The starting design is an antibody Fv modelled against a histidine kinase from the Terrabacteria group, of which the sequence may be a single domain. It sits on a surface made largely of loops and rich in arginine.

Target sequence: MKVRVETIADLNETEIVVRCPERDEEVERVVSALGFFEKAVMARKDGRTFRIPPADIYYFEAVDDKTYVCLRKDVCETTMRLYEIESLFRGSTFLRVNRNTIVDAAKIRSFKSALNGRMEARLENGEAIEISRAYVSALKLMLGGRGK

Starting design: VH: DVQLQESGPSLVKPSQTLSLTCSVTGDSITHDEWSWIRKFPGNRLEYMGFVNSSGITDYNPSLKSRISITRDTSKNQYYLDLNSVTTEDTATYYCANLERGYWGQGTLVTVSA VL: DIVLTQSPATLSVTPGNSVSLSCRASQSVNRNLHWYQQKSHESPRLLIKYASTLVSGIPSRFSGSGSGTDFTLSINSVETEDFGMYFCQQDKDELITFGGGTKLEIK

A model of the two together, with the target as the first chain:
């Protein structure tokens, strides 16, 4: 894949153009990555508002009526609801894993079986997330597509 | 405002399939979880199962062999099929979005010979 | 299965007095405990979510407290429209369960 940058003095905004003989899986991965870069979550902590890049997010968790953005070592609050987050990140590695949690599957280090068809996922930062039985198949499909 | 309404037969014979429709207005069934709950005579509520934003379903284990929940996103409707009913399935059936507290008005289904 | 036990089964009260309804879970549900009111021939109406959060449009005389296994719904100065059934519900587990209900009736 070739990457080329052209400077055009009268351009009103930066453009990215993908030229390809056909829209194959590699092209779709590139397009998804570019969309992911432009997606960000606005979150609050200690009276400050942050623009959180998706790559920094380990999981989202709904607790009571609030949704939290959980980073490697930090937690912020967002006004987005979980279904809005699912919609924003459709086609990404973010996946609903129980009624209250959306996790970045790319941040899962390991997992093991649990009772009643559940699983436990261990994240790269050491946290554990429960995967409810209804969501196990979708997670396995995503992880199996990664060759694991 | 979000509204849910159940529809279907009020009388079903034993061994037949109970089939109900939930029509949703004011919100998309591709958001959140959409459930079926039933209330037996004597006021006992039983959660039956859901279909969620991605079309994933899950069911009460006590019903798993007999229950199916499906949806039609173009009609904004979801459905309950309960196979092989007996008189013990006589109840008022509700569709609901439990997370947001939306309930239909309920429909009484009697299972009788 | 997480069993929710409500007590008392029936509570008789004169309008104007205050009452408390109990819900006890067989294992911890953290704060994933919600309260409903259901009047005769009506659908359940969500009053309190996550143990203590009053739902928009619900009168402030309703309040909830507790966490873990012991939860309380309180009604301050009961009004005539408050009579009916009250249910607790948990969603900590995949299998959602309901309590057996408390009937609030006029004394």

Numbering runs sequentially along each chain, without an antibody scheme. Binder residues are marked VH or VL, and unmarked residues belong to the target. All structures and outcomes here are computed, so experiments might show different effects.

VH Asp32 and VH Glu99 form salt bridges with Arg81, and VH Glu33 forms one with Arg99. CDR-H2 hydrogen bonds to Tyr135 and the helical Glu86, and pairs with Arg133 through VH Asp58. In CDR-L3, VL Asp93 and VL Glu94 pair with Arg118 on a strand. The charges are reversed at the loop bearing Asp64 and Asp65, which meets VL Arg31, VL Lys49 and VL Tyr50.

The combined effect of VH I56V and VL E94D is improved predicted binding relative to the starting design. In CDR-H2, the smaller VH Val56 keeps its packing on Tyr135 but leaves Ala134. In CDR-L3, VL Asp94 still lies against Arg118 and Ser132, and adds hydrogen bonds to Ser132 and the Arg133 backbone and a salt bridge with Arg133. The shorter carboxylate appears to fit this loop well, although the two mutations are not separated. Both are carried forward.

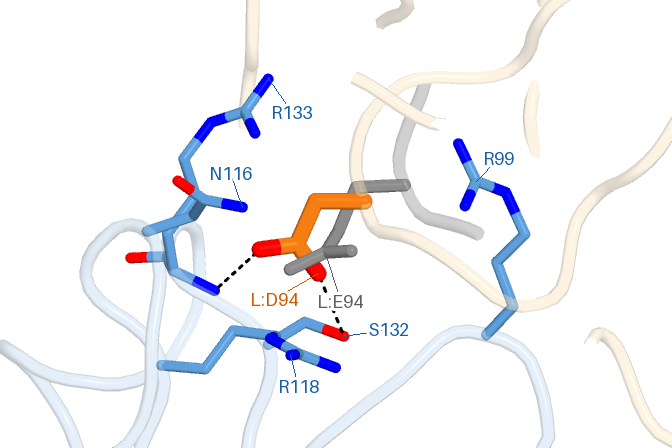
VL E94D is shown with Arg118, Ser132 and Arg133, with the old side chain in gray, the new one in orange and target residues in blue. The close-ups each come from a single predicted structure, whose polar contacts are dashed; the discussion ignores those that don't recur across predictions.

Introduced into this design, VH E33N is a large setback for predicted binding. VH Glu33, in CDR-H1, packs against Arg99 and balances its charge, which a shorter, neutral amide cannot do. The variant cannot be placed reliably on the target, suggesting that this design depends on the salt bridge. VH Glu33 stays.

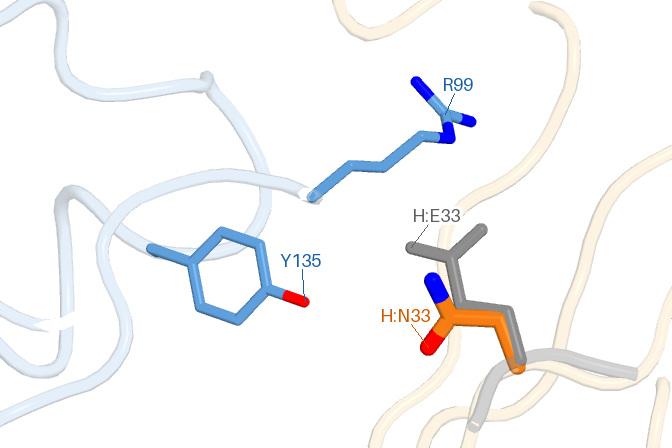
VH E33N is shown near Arg99 and Tyr135, with the variant laid onto the earlier design's pose.

The variant with VH Y59W and VL D94N is expected to bind less tightly than the best design so far. VH Tyr59, in CDR-H2, hydrogen bonds to Arg133 through its backbone, whereas tryptophan only grazes that residue. VL Asn94 stays against Ser132 and makes a backbone hydrogen bond to Arg99, but gives up the salt bridge and both hydrogen bonds of the aspartate. Each mutation loosens the hold on Arg133, which may explain the decline, and neither is kept.

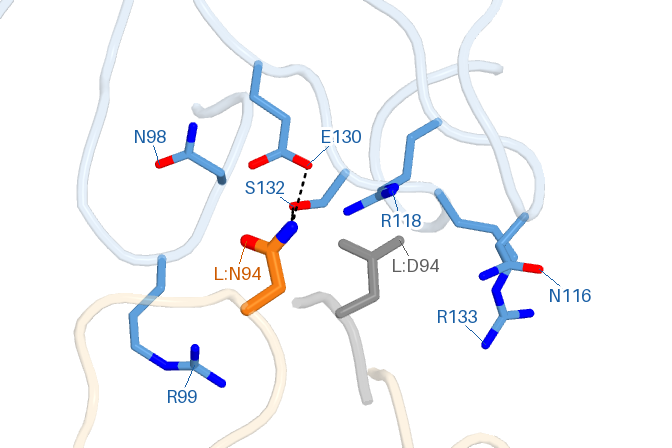
VL D94N is shown with Arg99, Arg118, Ser132 and Arg133.

Carrying VL K49N and VL D91E, the binder is predicted to bind far worse than the best design so far. The framework residue VL Lys49 pairs with Asp65, and asparagine has neither its charge nor its reach. VL Asp91, in CDR-L3, makes only marginal contact with Arg99, and glutamate adds length there. No dependable pose emerges, so the cause remains open, and both mutations are dropped.

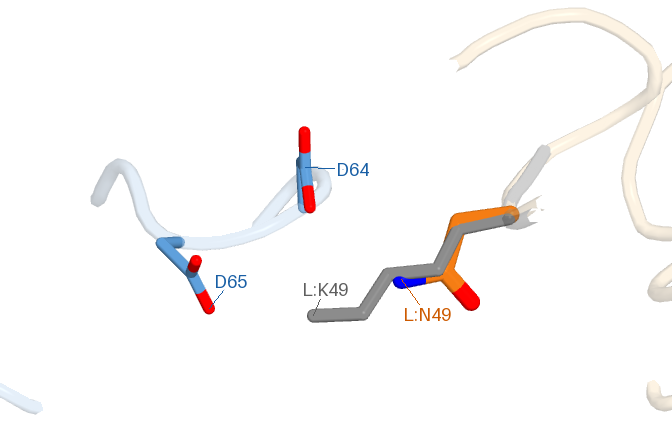
VL K49N is shown near Asp64 and Asp65, with the variant laid onto the earlier design's pose.

Prediction places the variant with VL D94Y and VL I96W far below the best design so far. Two large aromatic residues enter CDR-L3, replacing the aspartate that bonds to Ser132 and Arg133 and the isoleucine that rests on Arg99. The resulting pose is uncertain. Crowding and lost charge are both plausible causes, and the pair is discarded.

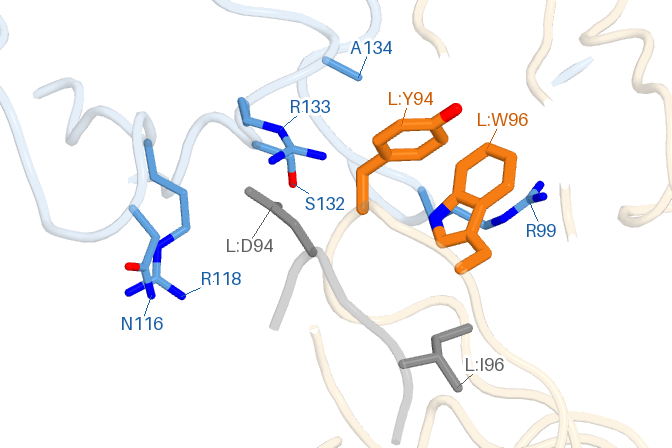
VL D94Y and VL I96W are shown with Arg99, Arg118, Ser132 and Arg133.

With VH V56L and VL K49T, modelled target engagement is greatly reduced. Leucine changes the size and branching of the side chain resting on Tyr135, while threonine removes the positive partner of Asp65. The binder again finds no settled position. Both variants lacking VL Lys49 fare poorly, but each carries a second mutation, so the lysine's importance is only suggested. The best design so far is unchanged.

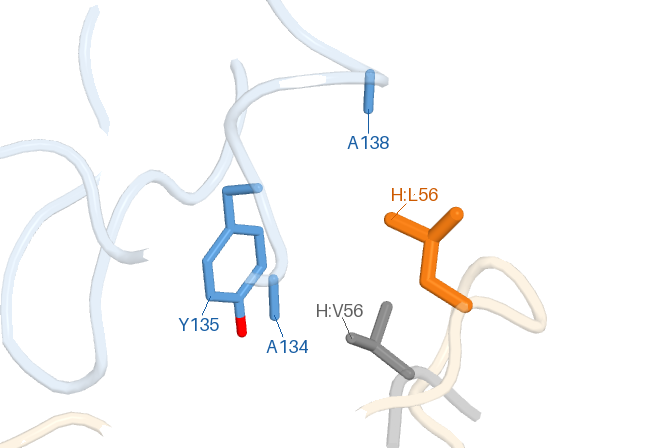
VH V56L is shown with Ala134, Tyr135 and Ala138.

Introduced together, VH N52D and VL L95N are a large improvement for predicted binding. VH Asp52 keeps the hydrogen bond from CDR-H2 to Tyr135 and brings negative charge toward Arg96, which now hydrogen bonds to VH Ser53. In CDR-L3, VL Asn95 hydrogen bonds to Arg133, a residue the leucine hardly reaches. The gain comes despite the loss of the VL Lys49 salt bridge and some packing on Asp64 and Ala134. This variant becomes the best design so far.

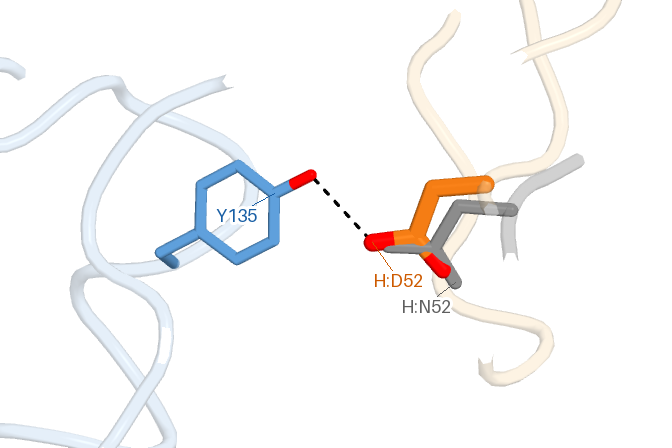
VH N52D is shown with Tyr135.

Taken alone, the reversion VL N95L is expected to weaken binding relative to that design. Leucine cannot hydrogen bond to Arg133, and the bond between VH Ser53 and Arg96 and the packing of VH Pro61 on Arg133 also disappear. The return of the VL Lys49 salt bridge does not compensate. This isolates a benefit from VL Asn95, which is retained. The drop is smaller than the preceding gain, so VH Asp52 probably contributes too.

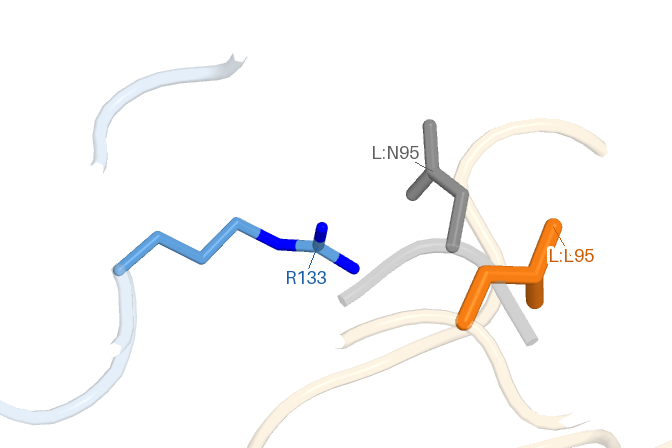
VL N95L is shown with Arg133.

Carrying VH D52E and VH E99V, the binder fares far worse in prediction than the best design so far. VH Glu52 still hydrogen bonds to Tyr135, but its longer side chain brings negative charge close to Glu86. VH residue 99, in CDR-H3, has no persistent target contact as either glutamate or valine. Across the interface, VL Asp94 loses a salt bridge with Arg118 and VL Asn95 its bond to Arg133. Repulsion and a shifted pose may both contribute, and neither mutation is kept.

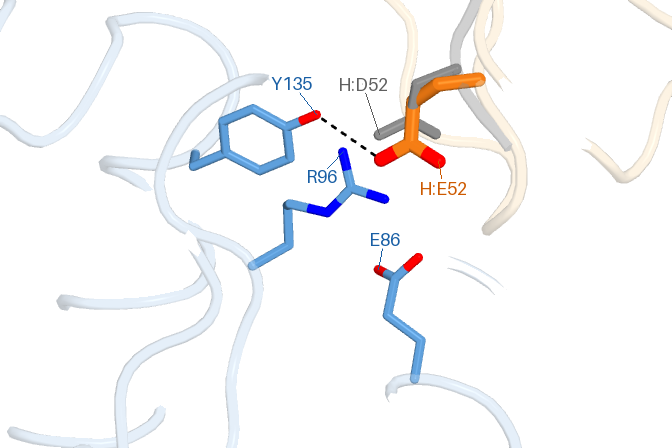
VH D52E is shown with Glu86, Arg96 and Tyr135.

Modelling of VH E33N, now in the design containing VH Asp52 and VL Asn95, places it above the best design so far. VH Asn33 hydrogen bonds to the backbone of Arg99, while VH Glu99 takes over the salt bridge and VH Phe50 packs against the same arginine. VH Asp27 gains a salt bridge with Arg81, although VL Asn95 loses its bond to Arg133. The mutation is carried forward. Its opposite effect earlier suggests that VH Glu33 is dispensable only when the surrounding interface can hold the pose and supply another partner for Arg99.

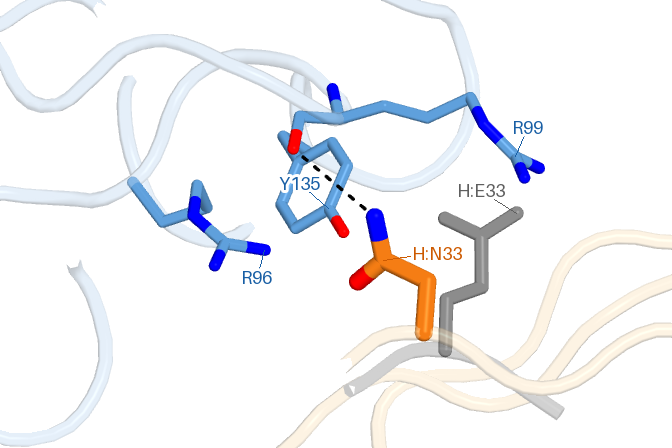
VH E33N is shown with Arg96, Arg99 and Tyr135.

The joint effect of VH S35R and VL Y50K is reduced predicted binding. VH Arg35 puts positive charge beside Arg99, and the contacts of VH Asn33 and VH Phe50 with that residue are lost, though VL Asp91 gains a salt bridge to it. In CDR-L2, VL Lys50 might seem suited to Asp64, yet it makes no lasting contact where the tyrosine packs. VL Lys49 also parts from Asp65. Either mutation could account for the decline, and both are dropped.

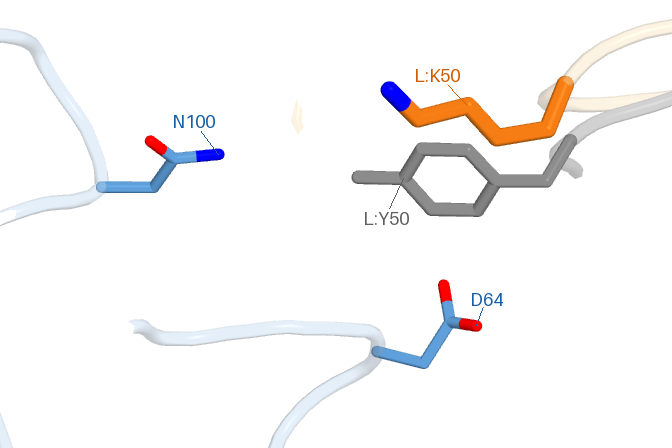
VL Y50K is shown with Asp64 and Asn100.

Introduced into the best design so far, VH H31L and VL D93Q are a large setback for computed binding. In CDR-H1, VH Leu31 preserves the histidine's backbone hydrogen bond to Arg81 and its packing on Tyr83. VL Gln93 lies against Glu130, whereas the aspartate lightly contacts Arg118. The salt bridges of VH Asp27 and VL Lys49 disappear, but the local contacts do little to explain so large a loss. The variant is set aside.

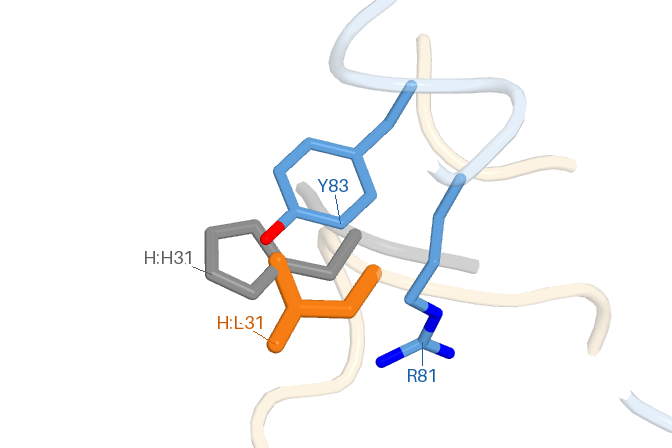
VH H31L is shown with Arg81 and Tyr83.

The variant with VH D52S and VH Y59R is expected to bind far less tightly than the best design so far. In that design VH Asp52, despite lying near Glu86, forms a salt bridge with Arg96 and both bonds to and packs on Tyr135. Serine retains only a faint contact with Tyr135, and VH Asn33 loses its bond to Arg99. VH Arg59 keeps the backbone bond to Arg133, so the contacts point toward VH D52S, though added positive charge may also hurt. Neither mutation is kept.

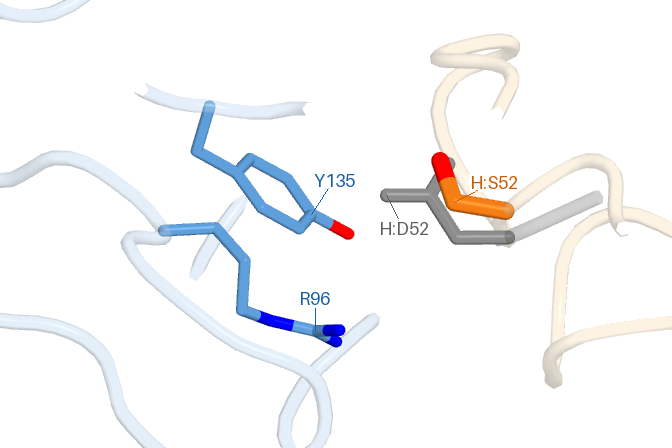
VH D52S is shown with Arg96 and Tyr135.

Carrying VL D94Y alone, the binder is predicted to bind far worse than the best design so far. Tyrosine merely brushes Arg99, Glu130, Ser132 and Arg133, losing the aspartate's hydrogen bonds and its packing on Arg118. VH Asp52 also stops packing on Tyr135. Together with the glutamate and asparagine variants, this suggests that the position favors a short, charged hydrogen bond acceptor. VL Asp94 stays.

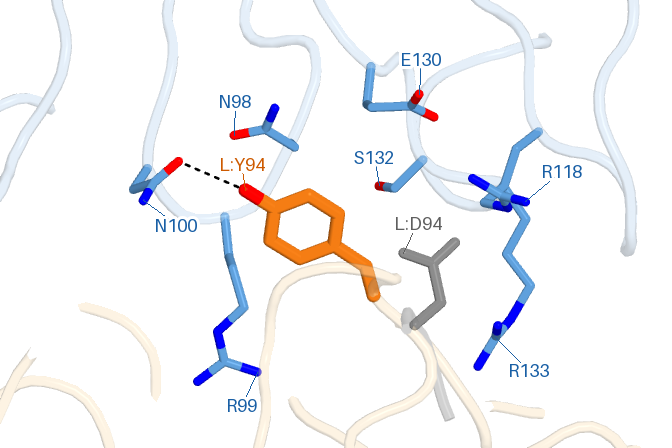
VL D94Y is shown with Arg99, Arg118, Glu130, Ser132 and Arg133.

The best design overall combines VH E33N, N52D and I56V with VL E94D and L95N. It is predicted to bind far better than the starting design, with a confidently modelled interface.

Final design: VH: DVQLQESGPSLVKPSQTLSLTCSVTGDSITHDNWSWIRKFPGNRLEYMGFVDSSGVTDYNPSLKSRISITRDTSKNQYYLDLNSVTTEDTATYYCANLERGYWGQGTLVTVSA VL: DIVLTQSPATLSVTPGNSVSLSCRASQSVNRNLHWYQQKSHESPRLLIKYASTLVSGIPSRFSGSGSGTDFTLSINSVETEDFGMYFCQQDKDDNITFGGGTKLEIK

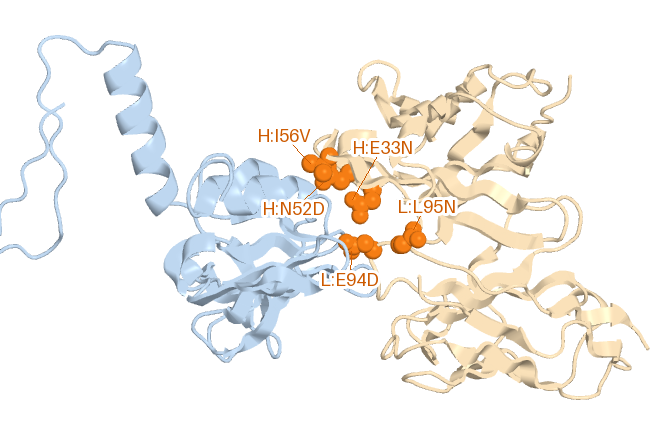
The whole final complex is shown with the target in pale blue, the binder in pale orange and side chains that differ from the start as orange spheres.

For this target, the predictions favor short acidic and polar side chains facing its arginines. The clearest preference is for aspartate at VL 94, bonding to Ser132 and the Arg133 backbone. Asparagine is favored over leucine at VL 95, although its bond to Arg133 does not persist. Aspartate at VH 52 appears to suit Arg96 and Tyr135, with VH Ser53 and VH Ser54 bonding to Glu86 and a compact VH Val56 covering Ala134 and Tyr135.

The models also pair Arg81 with VH Asp27 and VH Asp32, and Arg133 with VH Asp58. Arg99 appears to need an acidic partner, either VH Glu33 or, once VH Asp52 and VL Asn95 are present, VH Glu99 alongside VH Asn33. At the acidic loop, the favored design keeps VL Lys49 against Asp65 and VL Tyr50 against Asp64.

The predictions disfavor tyrosine at VL 94. On the weaker evidence of paired mutations, they also argue against positive charge beside Arg99, a longer or uncharged side chain at VH 52, and removal of VL Lys49 or VL Tyr50.